# A nanobody against the strand-and-loop face of a DUF3892 protein

The surface covered on this DUF3892 domain-containing protein from Paraburkholderia combines hydrophobic and aromatic strand residues with polar loops and part of a helix. The binder is a nanobody (VHH), and both chains are numbered sequentially, without an antibody numbering scheme. Every structure and outcome here is a prediction, with no affinity measurement behind it.

Target sequence: MEDRWADYLIYEARFDATQTRIIRLRLAIDNGIAVDESGEYLRQDVVSAIKSGSTFATVFQDPGTGDWTFGHQVFLAAVNGVEYVKIGESASEKDDLGDTPSF

Starting nanobody: QVQLQESGGGLVQAGGSLRLTCALSERISSLKALGWFRQPPGKEREFVASLLVALNETHYTDSVKGRFTISRDNAENTLYLQMNSLKTEDTAVYYCAASRTPTFGSPELYDYWGQGTQVTVSS

Here is the predicted structure of the unmutated complex.
Amino acid sequence: MEDRWADYLIYEARFDATQTRIIRLRLAIDNGIAVDESGEYLRQDVVSAIKSGSTFATVFQDPGTGDWTFGHQVFLAAVNGVEYVKIGESASEKDDLGDTPSF
Amino acid sequence: QVQLQESGGGLVQAGGSLRLTCALSERISSLKALGWFRQPPGKEREFVASLLVALNETHYTDSVKGRFTISRDNAENTLYLQMNSLKTEDTAVYYCAASRTPTFGSPELYDYWGQGTQVTVSS
Repeated sequence: MEDRWADYLIYEARFDATQTRIIRLRLAIDNGIAVDESGEYLRQDVVSAIKSGSTFATVFQDPGTGDWTFGHQVFLAAVNGVEYVKIGESASEKDDLGDTPSF
Repeated sequence: QVQLQESGGGLVQAGGSLRLTCALSERISSLKALGWFRQPPGKEREFVASLLVALNETHYTDSVKGRFTISRDNAENTLYLQMNSLKTEDTAVYYCAASRTPTFGSPELYDYWGQGTQVTVSS
């Protein structure tokens, strides 16, 4: 098996009503042996963790097999001076976690 | 290369309290997980409590929930275990541990270990 995908894995997200800002995230830890669910966290907790050097990635769980697959690396990007949580090179003024399931 | 040193162990009557201290040689912010483990007499080392550094999430083994509290002081590079309502079953050598990988109670994932401090709870 390759190294871990990231320190923390986002497997579900709750956005605000306009779908522009993360409210809460469901995270798991990736310890190189297993994916262990951790709990629910606020946007600010994740932003602080990224700034402190922790790595994050999105992941998807196959509903049939239960297997986890890598989605995208997560990073902070500034658009017009405001920080957003992103998986891609979008210049949009919103957080973006792609197709990460809601909860 | 991270050195950990426990202190605060000793002899205490059942129902009493102790606070264990673990001094780290490195800033806590450079680590991903901190933990306390214990080895009761004649038994294998077992998980007590852990703290995910970046998310400040704590986890406890069931037998200590509500009685023990893991905490840290980043400015002093110190990890604590506050132990209240101690029972004779809590008698053990207590170890602090640290990891550069997020983990809860899996001792094999902790990279750095202290030498341990004896806690003895008398009836």

In the starting model, CDR1 meets target D7, CDR2 lies against Y8, L27, Y41 and A49, and CDR3 spreads over R4, D7, Y8, I29, N31, I33 and S38. Each trial edits the current lead, initially this nanobody, and is judged against it.

## CDR2 and CDR3 over the strands

The first trial, T103N+F104L in CDR3, performs on a par with the current lead in silico. Binder position 103 only grazes target I29, whether as threonine or asparagine. Leucine at 104 keeps the phenylalanine's contact with I29 but loses target S38, suggesting that the aromatic ring is dispensable. Neither edit is kept.

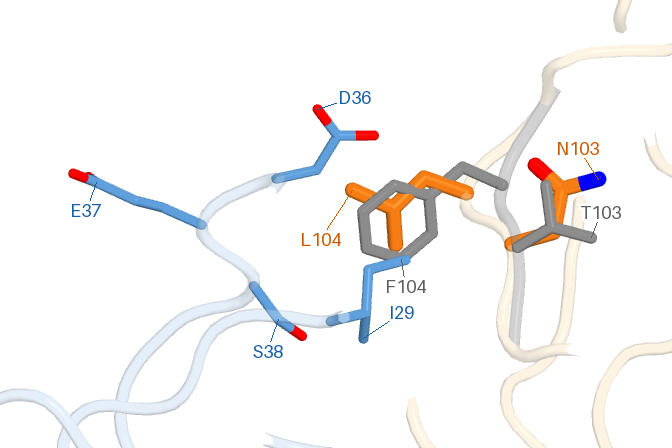
T103N+F104L near target I29, D36, E37 and S38, with old side chains gray, new ones orange and target residues blue. Each close-up shows one of several predicted models, with close polar atoms joined by dashes; the text counts only contacts that most of the models share.

L52Y+E57S, both in CDR2, underperforms in silico. Binder L52 lightly touches target Y8, I29, S38 and Y41, while E57 rests against Y41. The variant cannot be placed reliably on the target. A tyrosine may crowd the space around position 52, but the pair does not separate the two effects.

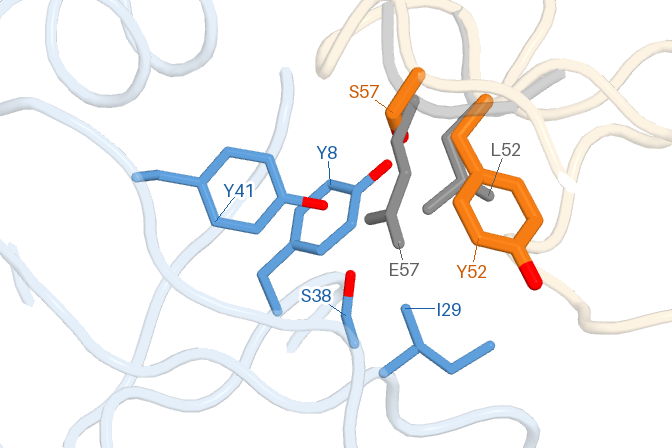
L52Y+E57S laid onto the earlier pose, beside target Y8, I29, S38 and Y41.

With F104H+L109F in CDR3, the computed standing is essentially unchanged. Histidine retains target I29 and exchanges S38 for D36, and phenylalanine covers target N31 and I33 as leucine did. Binder T101 loses its contact with N31. The contacts shift without evident gain, and the starting design stays.

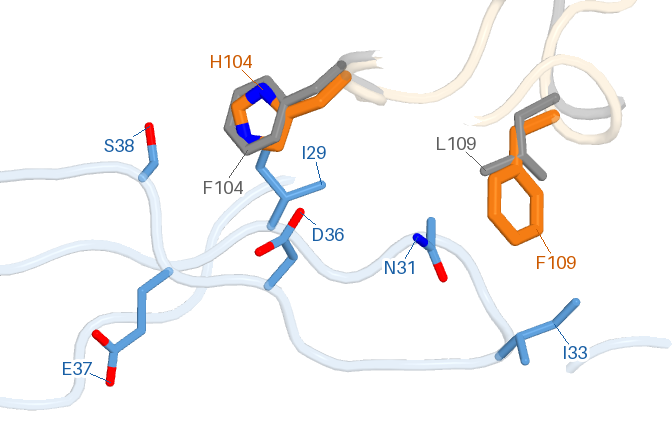
F104H+L109F with target I29, N31, I33, D36 and S38.

L52D+P102Y underperforms the current lead in silico. CDR3 residue P102 normally nestles against target D7, Y8 and I29, and no dependable pose survives the edits. Aspartate would bring charge to a largely hydrophobic patch, while tyrosine replaces a compact, rigid ring with a bulky one. Either could be responsible.

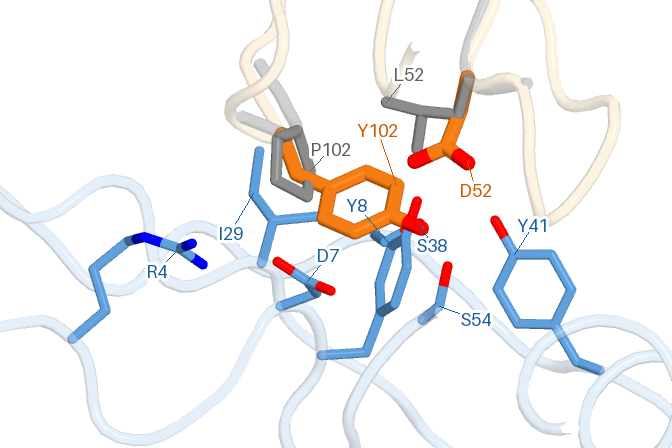
L52D+P102Y laid onto the earlier pose, near target D7, Y8, I29 and Y41.

## The loop at D7 and the rim of the site

The CDR1 edit K32N also underperforms in silico. Binder K32 lies against target D7, and with asparagine the binding mode becomes uncertain. A shorter, neutral side chain probably cannot replace the lysine's reach and positive charge beside this aspartate.

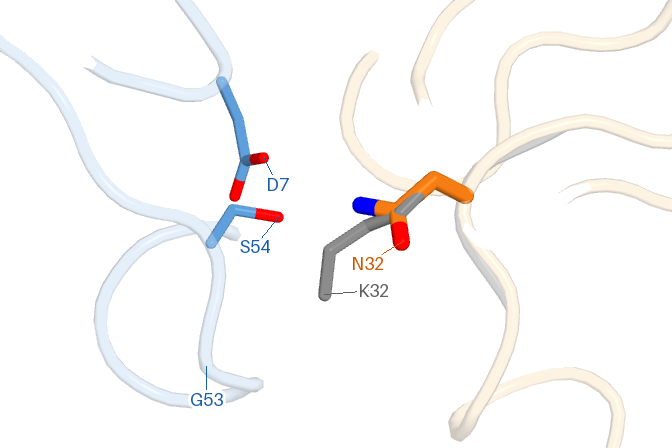
K32N laid onto the earlier pose, with target D7, G53 and S54.

Next, E57Y+P102S underperforms in the calculations. It alters both the CDR2 contact with target Y41 and the proline over D7, Y8 and I29, leaving no trustworthy pose. Serine would offer less hydrophobic surface and loosen CDR3, although added bulk at 57 may also contribute.

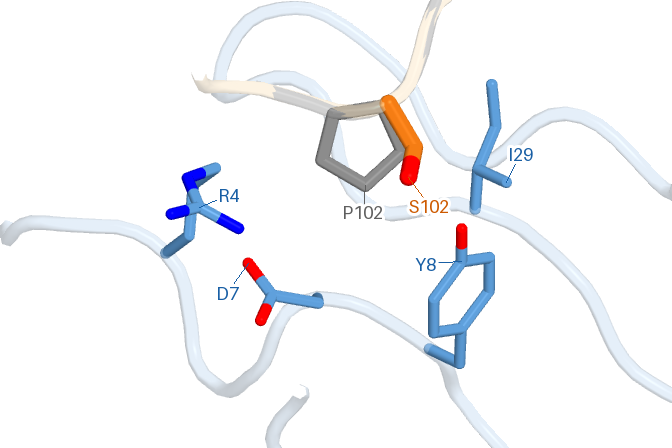
P102S laid onto the earlier pose, with target R4, D7, Y8 and I29.

In silico, A54T+L109F falls short of the current lead. CDR2 residue A54 sits against A49 of the target helix, and binder L109 against N31 and I33; the variant's placement is unresolved. Since L109F was tolerated alongside F104H, suspicion falls on the branched threonine, without being conclusive.

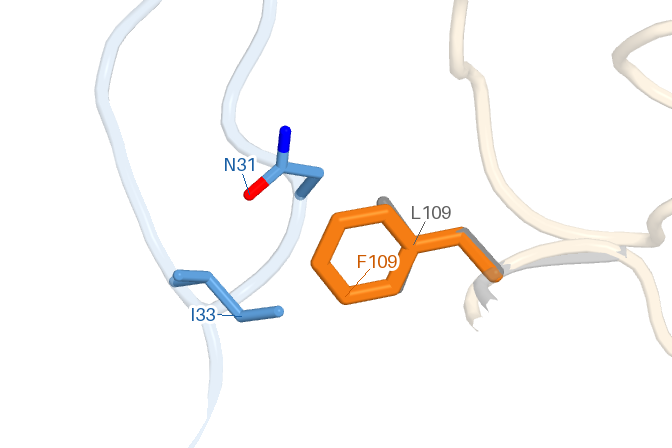
L109F laid onto the earlier pose, beside target N31 and I33.

F104R outperforms the current lead in silico and replaces it. Like phenylalanine, this CDR3 arginine leans on target I29, but it also forms a salt bridge with D36 and hydrogen bonds to the S38 side chain and the backbone of E37 and S38. The strand edge appears to reward a long side chain with a polar tip, reaching partners that leucine and histidine did not bond with.

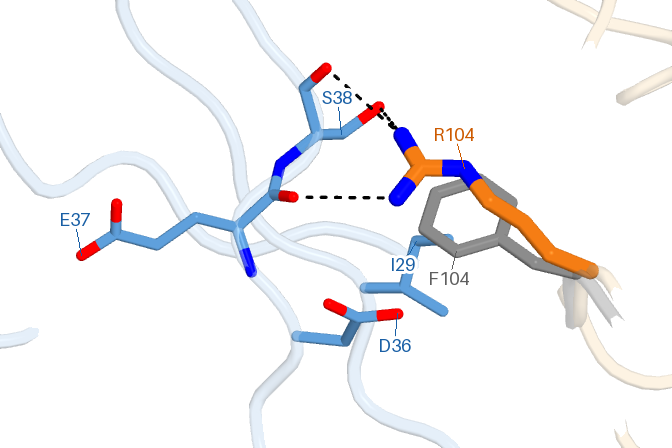
F104R with target I29, D36, E37 and S38.

The single edit A54K underperforms by a wide margin in silico. The close contact between the CDR2 alanine and target A49 gives way to a complex that cannot be modelled with confidence. As the threonine result also hints, there seems to be little room against the helix.

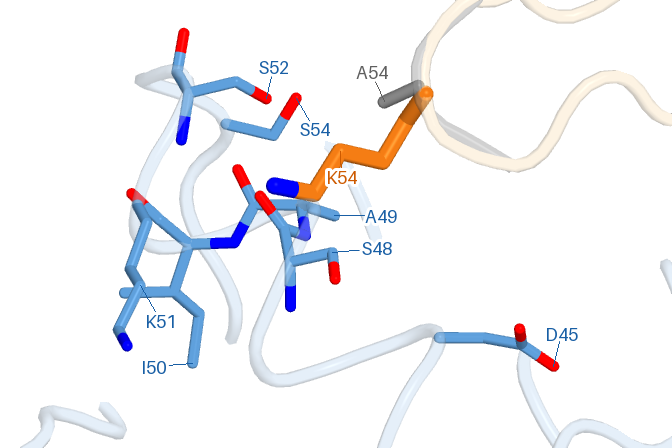
A54K laid onto the earlier pose, near target D45, A49, S52 and S54.

## Around Y41 and N31

E57M+T101D likewise underperforms heavily in silico. In the current lead, binder E57 only brushes target Y41, and CDR3 residue T101 touches R4 and N31. No reliable pose emerges for the variant. Aspartate might seem suited to R4, but target E2 and D7 make the neighbourhood acidic; the methionine's share of the loss is unknown.

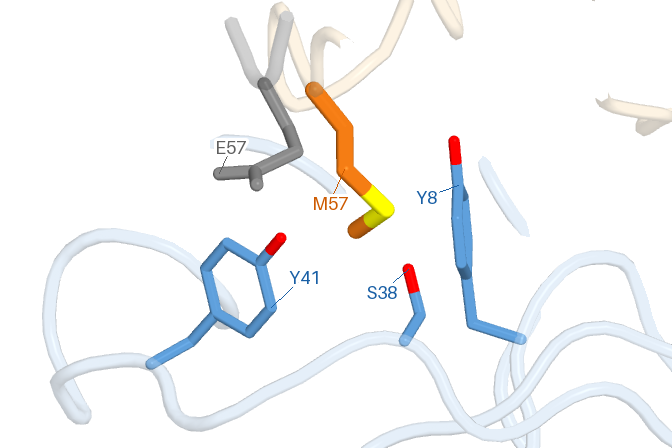
E57M near target Y8, S38 and Y41.

E57S outperforms in silico and is carried forward. Where the CDR2 glutamate made glancing contact with target Y41, serine sits against it and forms a hydrogen bond. A short hydroxyl side chain apparently fits better than a long, charged one. This also points to L52Y as the likelier liability in the earlier pair, although the background has since changed.

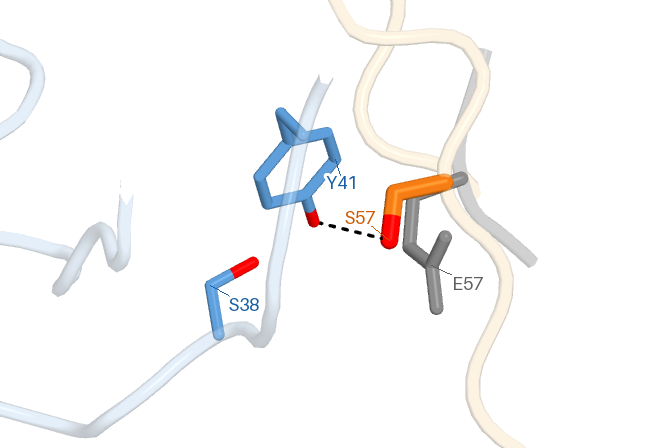
E57S with target S38 and Y41.

The CDR3 pair S99A+T101H outperforms that design in silico and becomes the current lead. Position 99 has no persistent target contact before or after. Binder T101, by now touching only N31, becomes a histidine that hydrogen bonds to target E2 and lies against R4. Meanwhile binder K32 loses D7 and L109 loses I33. The new bond may explain the gain, but an indirect effect of A99 on the loop cannot be excluded.

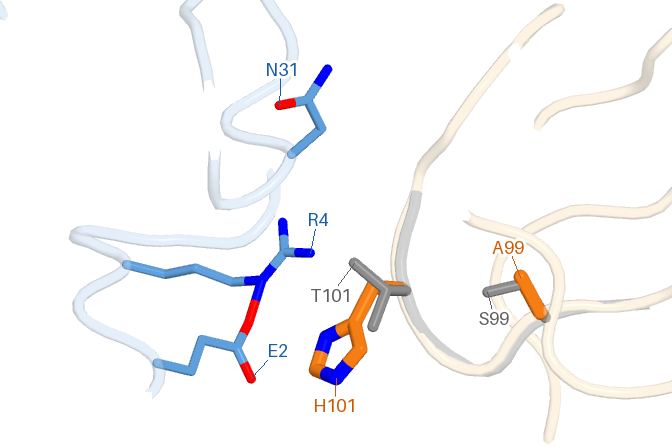
S99A+T101H with target E2, R4 and N31.

H101R+L109V, again in CDR3, outperforms in silico, and both edits are retained. Arginine gives up the bond to target E2, keeps R4, and gains contact with N31, including a hydrogen bond to its backbone. Valine preserves the leucine's contact with N31, and binder K32 returns to D7. Arginine's reach plausibly helps, though neither edit is tested alone.

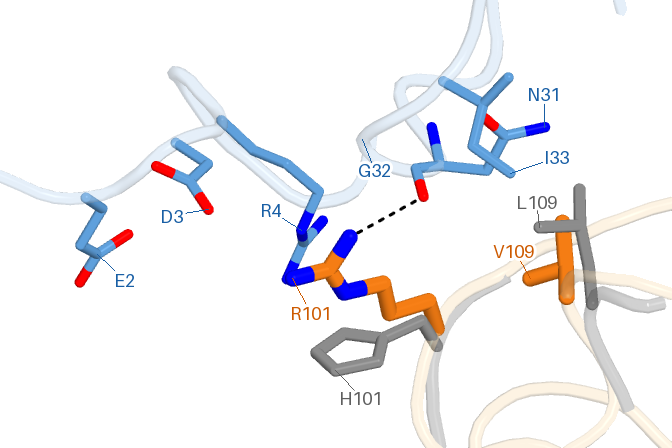
H101R+L109V with target E2, R4, N31 and I33.

## The hydrophobic centre and its borders

L55R+P102A underperforms severely in silico. CDR2 residue L55 covers target Y8, L27 and Y41, next to binder P102 on D7, Y8 and I29, and the variant has no credible pose. Introducing charge and trimming the proline together probably disrupts the hydrophobic centre, but the blame cannot be divided.

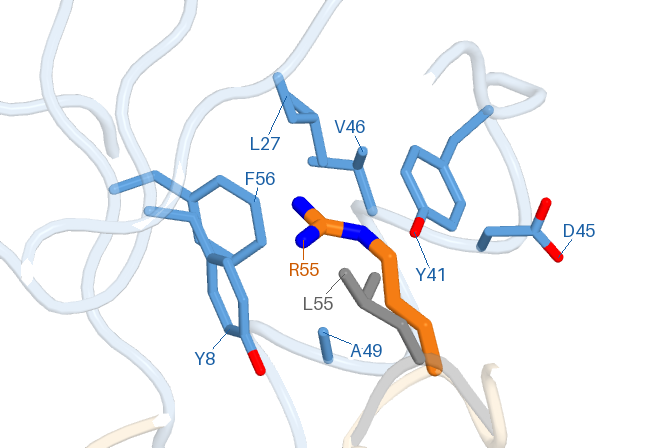
L55R laid onto the earlier pose, among target Y8, L27, Y41 and F56.

A large computed loss follows E108W, which underperforms the current lead. This CDR3 glutamate touches target I33, and tryptophan leaves the complex poorly defined. Although an indole might be expected to suit isoleucine, its bulk or the lost charge may disturb the loop; the contacts do not settle why.

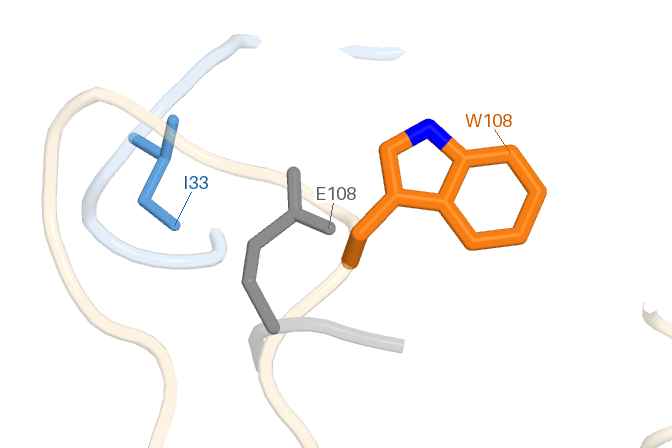
E108W laid onto the earlier pose, beside target I33.

A54G+R104Q outperforms the current lead in silico and is adopted. Glycine trades firm contact with target A49 for light touches on Y8, A49, S52 and S54. Binder R104, which by this stage retains only I29 and a bond to the E37 backbone, becomes a glutamine that rests on I29 and S38 and hydrogen bonds to S38. Binder L52 now settles against target Y8, and L55 reaches F56. Glycine may let CDR2 sit closer, but the credit belongs to the pair.

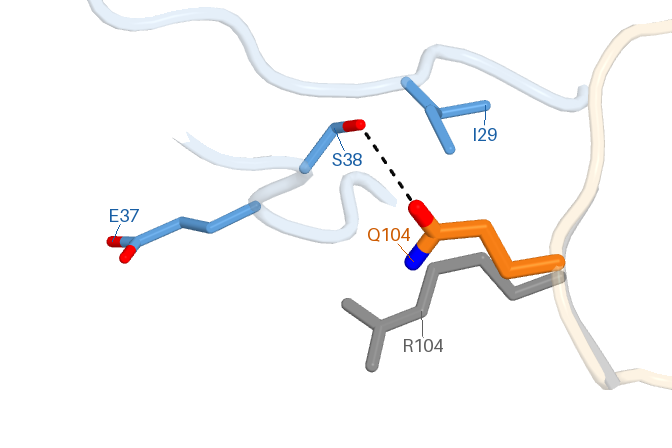
R104Q with target I29, E37 and S38.

## What the target asks of a binder

The best design carries A54G, E57S, S99A, T101R, F104Q and L109V. It far outperforms the starting nanobody in silico, and its interface is predicted with confidence.

Final nanobody: QVQLQESGGGLVQAGGSLRLTCALSERISSLKALGWFRQPPGKEREFVASLLVGLNSTHYTDSVKGRFTISRDNAENTLYLQMNSLKTEDTAVYYCAAARRPTQGSPEVYDYWGQGTQVTVSS

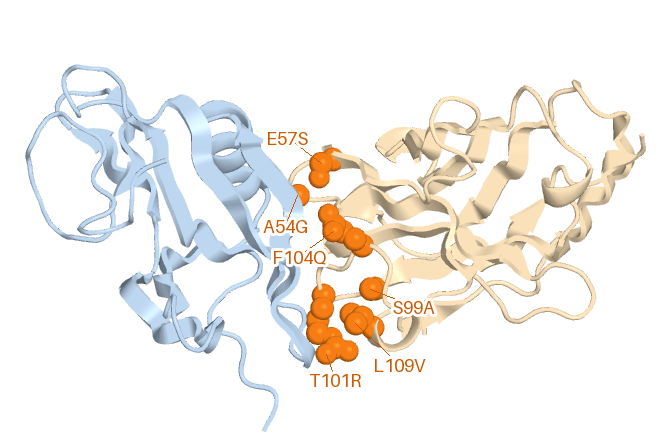
The final complex, with the target pale blue, the binder pale orange and side chains that differ from the start as orange spheres.

The predictions favor a hydrophobic centre in which binder L52, L55 and P102 cover target Y8, L27, I29, Y41 and F56. Every variant altering these binder residues underperforms, though always with another edit present.

Around that centre, the models favor polar side chains of suitable reach. Binder K32 forms a salt bridge with target D7 and a hydrogen bond to the G53 backbone, serine at 57 bonds to Y41, and arginine at 101 bonds to the N31 backbone. Position 104 suits arginine or glutamine, lying over I29 while bonding to the strand edge near S38. Valine at 109 suffices against N31, and position 54 appears best kept very small.

The clearest things to avoid, on these predictions, are asparagine at binder position 32, lysine at 54 and tryptophan at 108. Paired edits also caution against charge or extra bulk in the hydrophobic centre, and against aspartate at 101.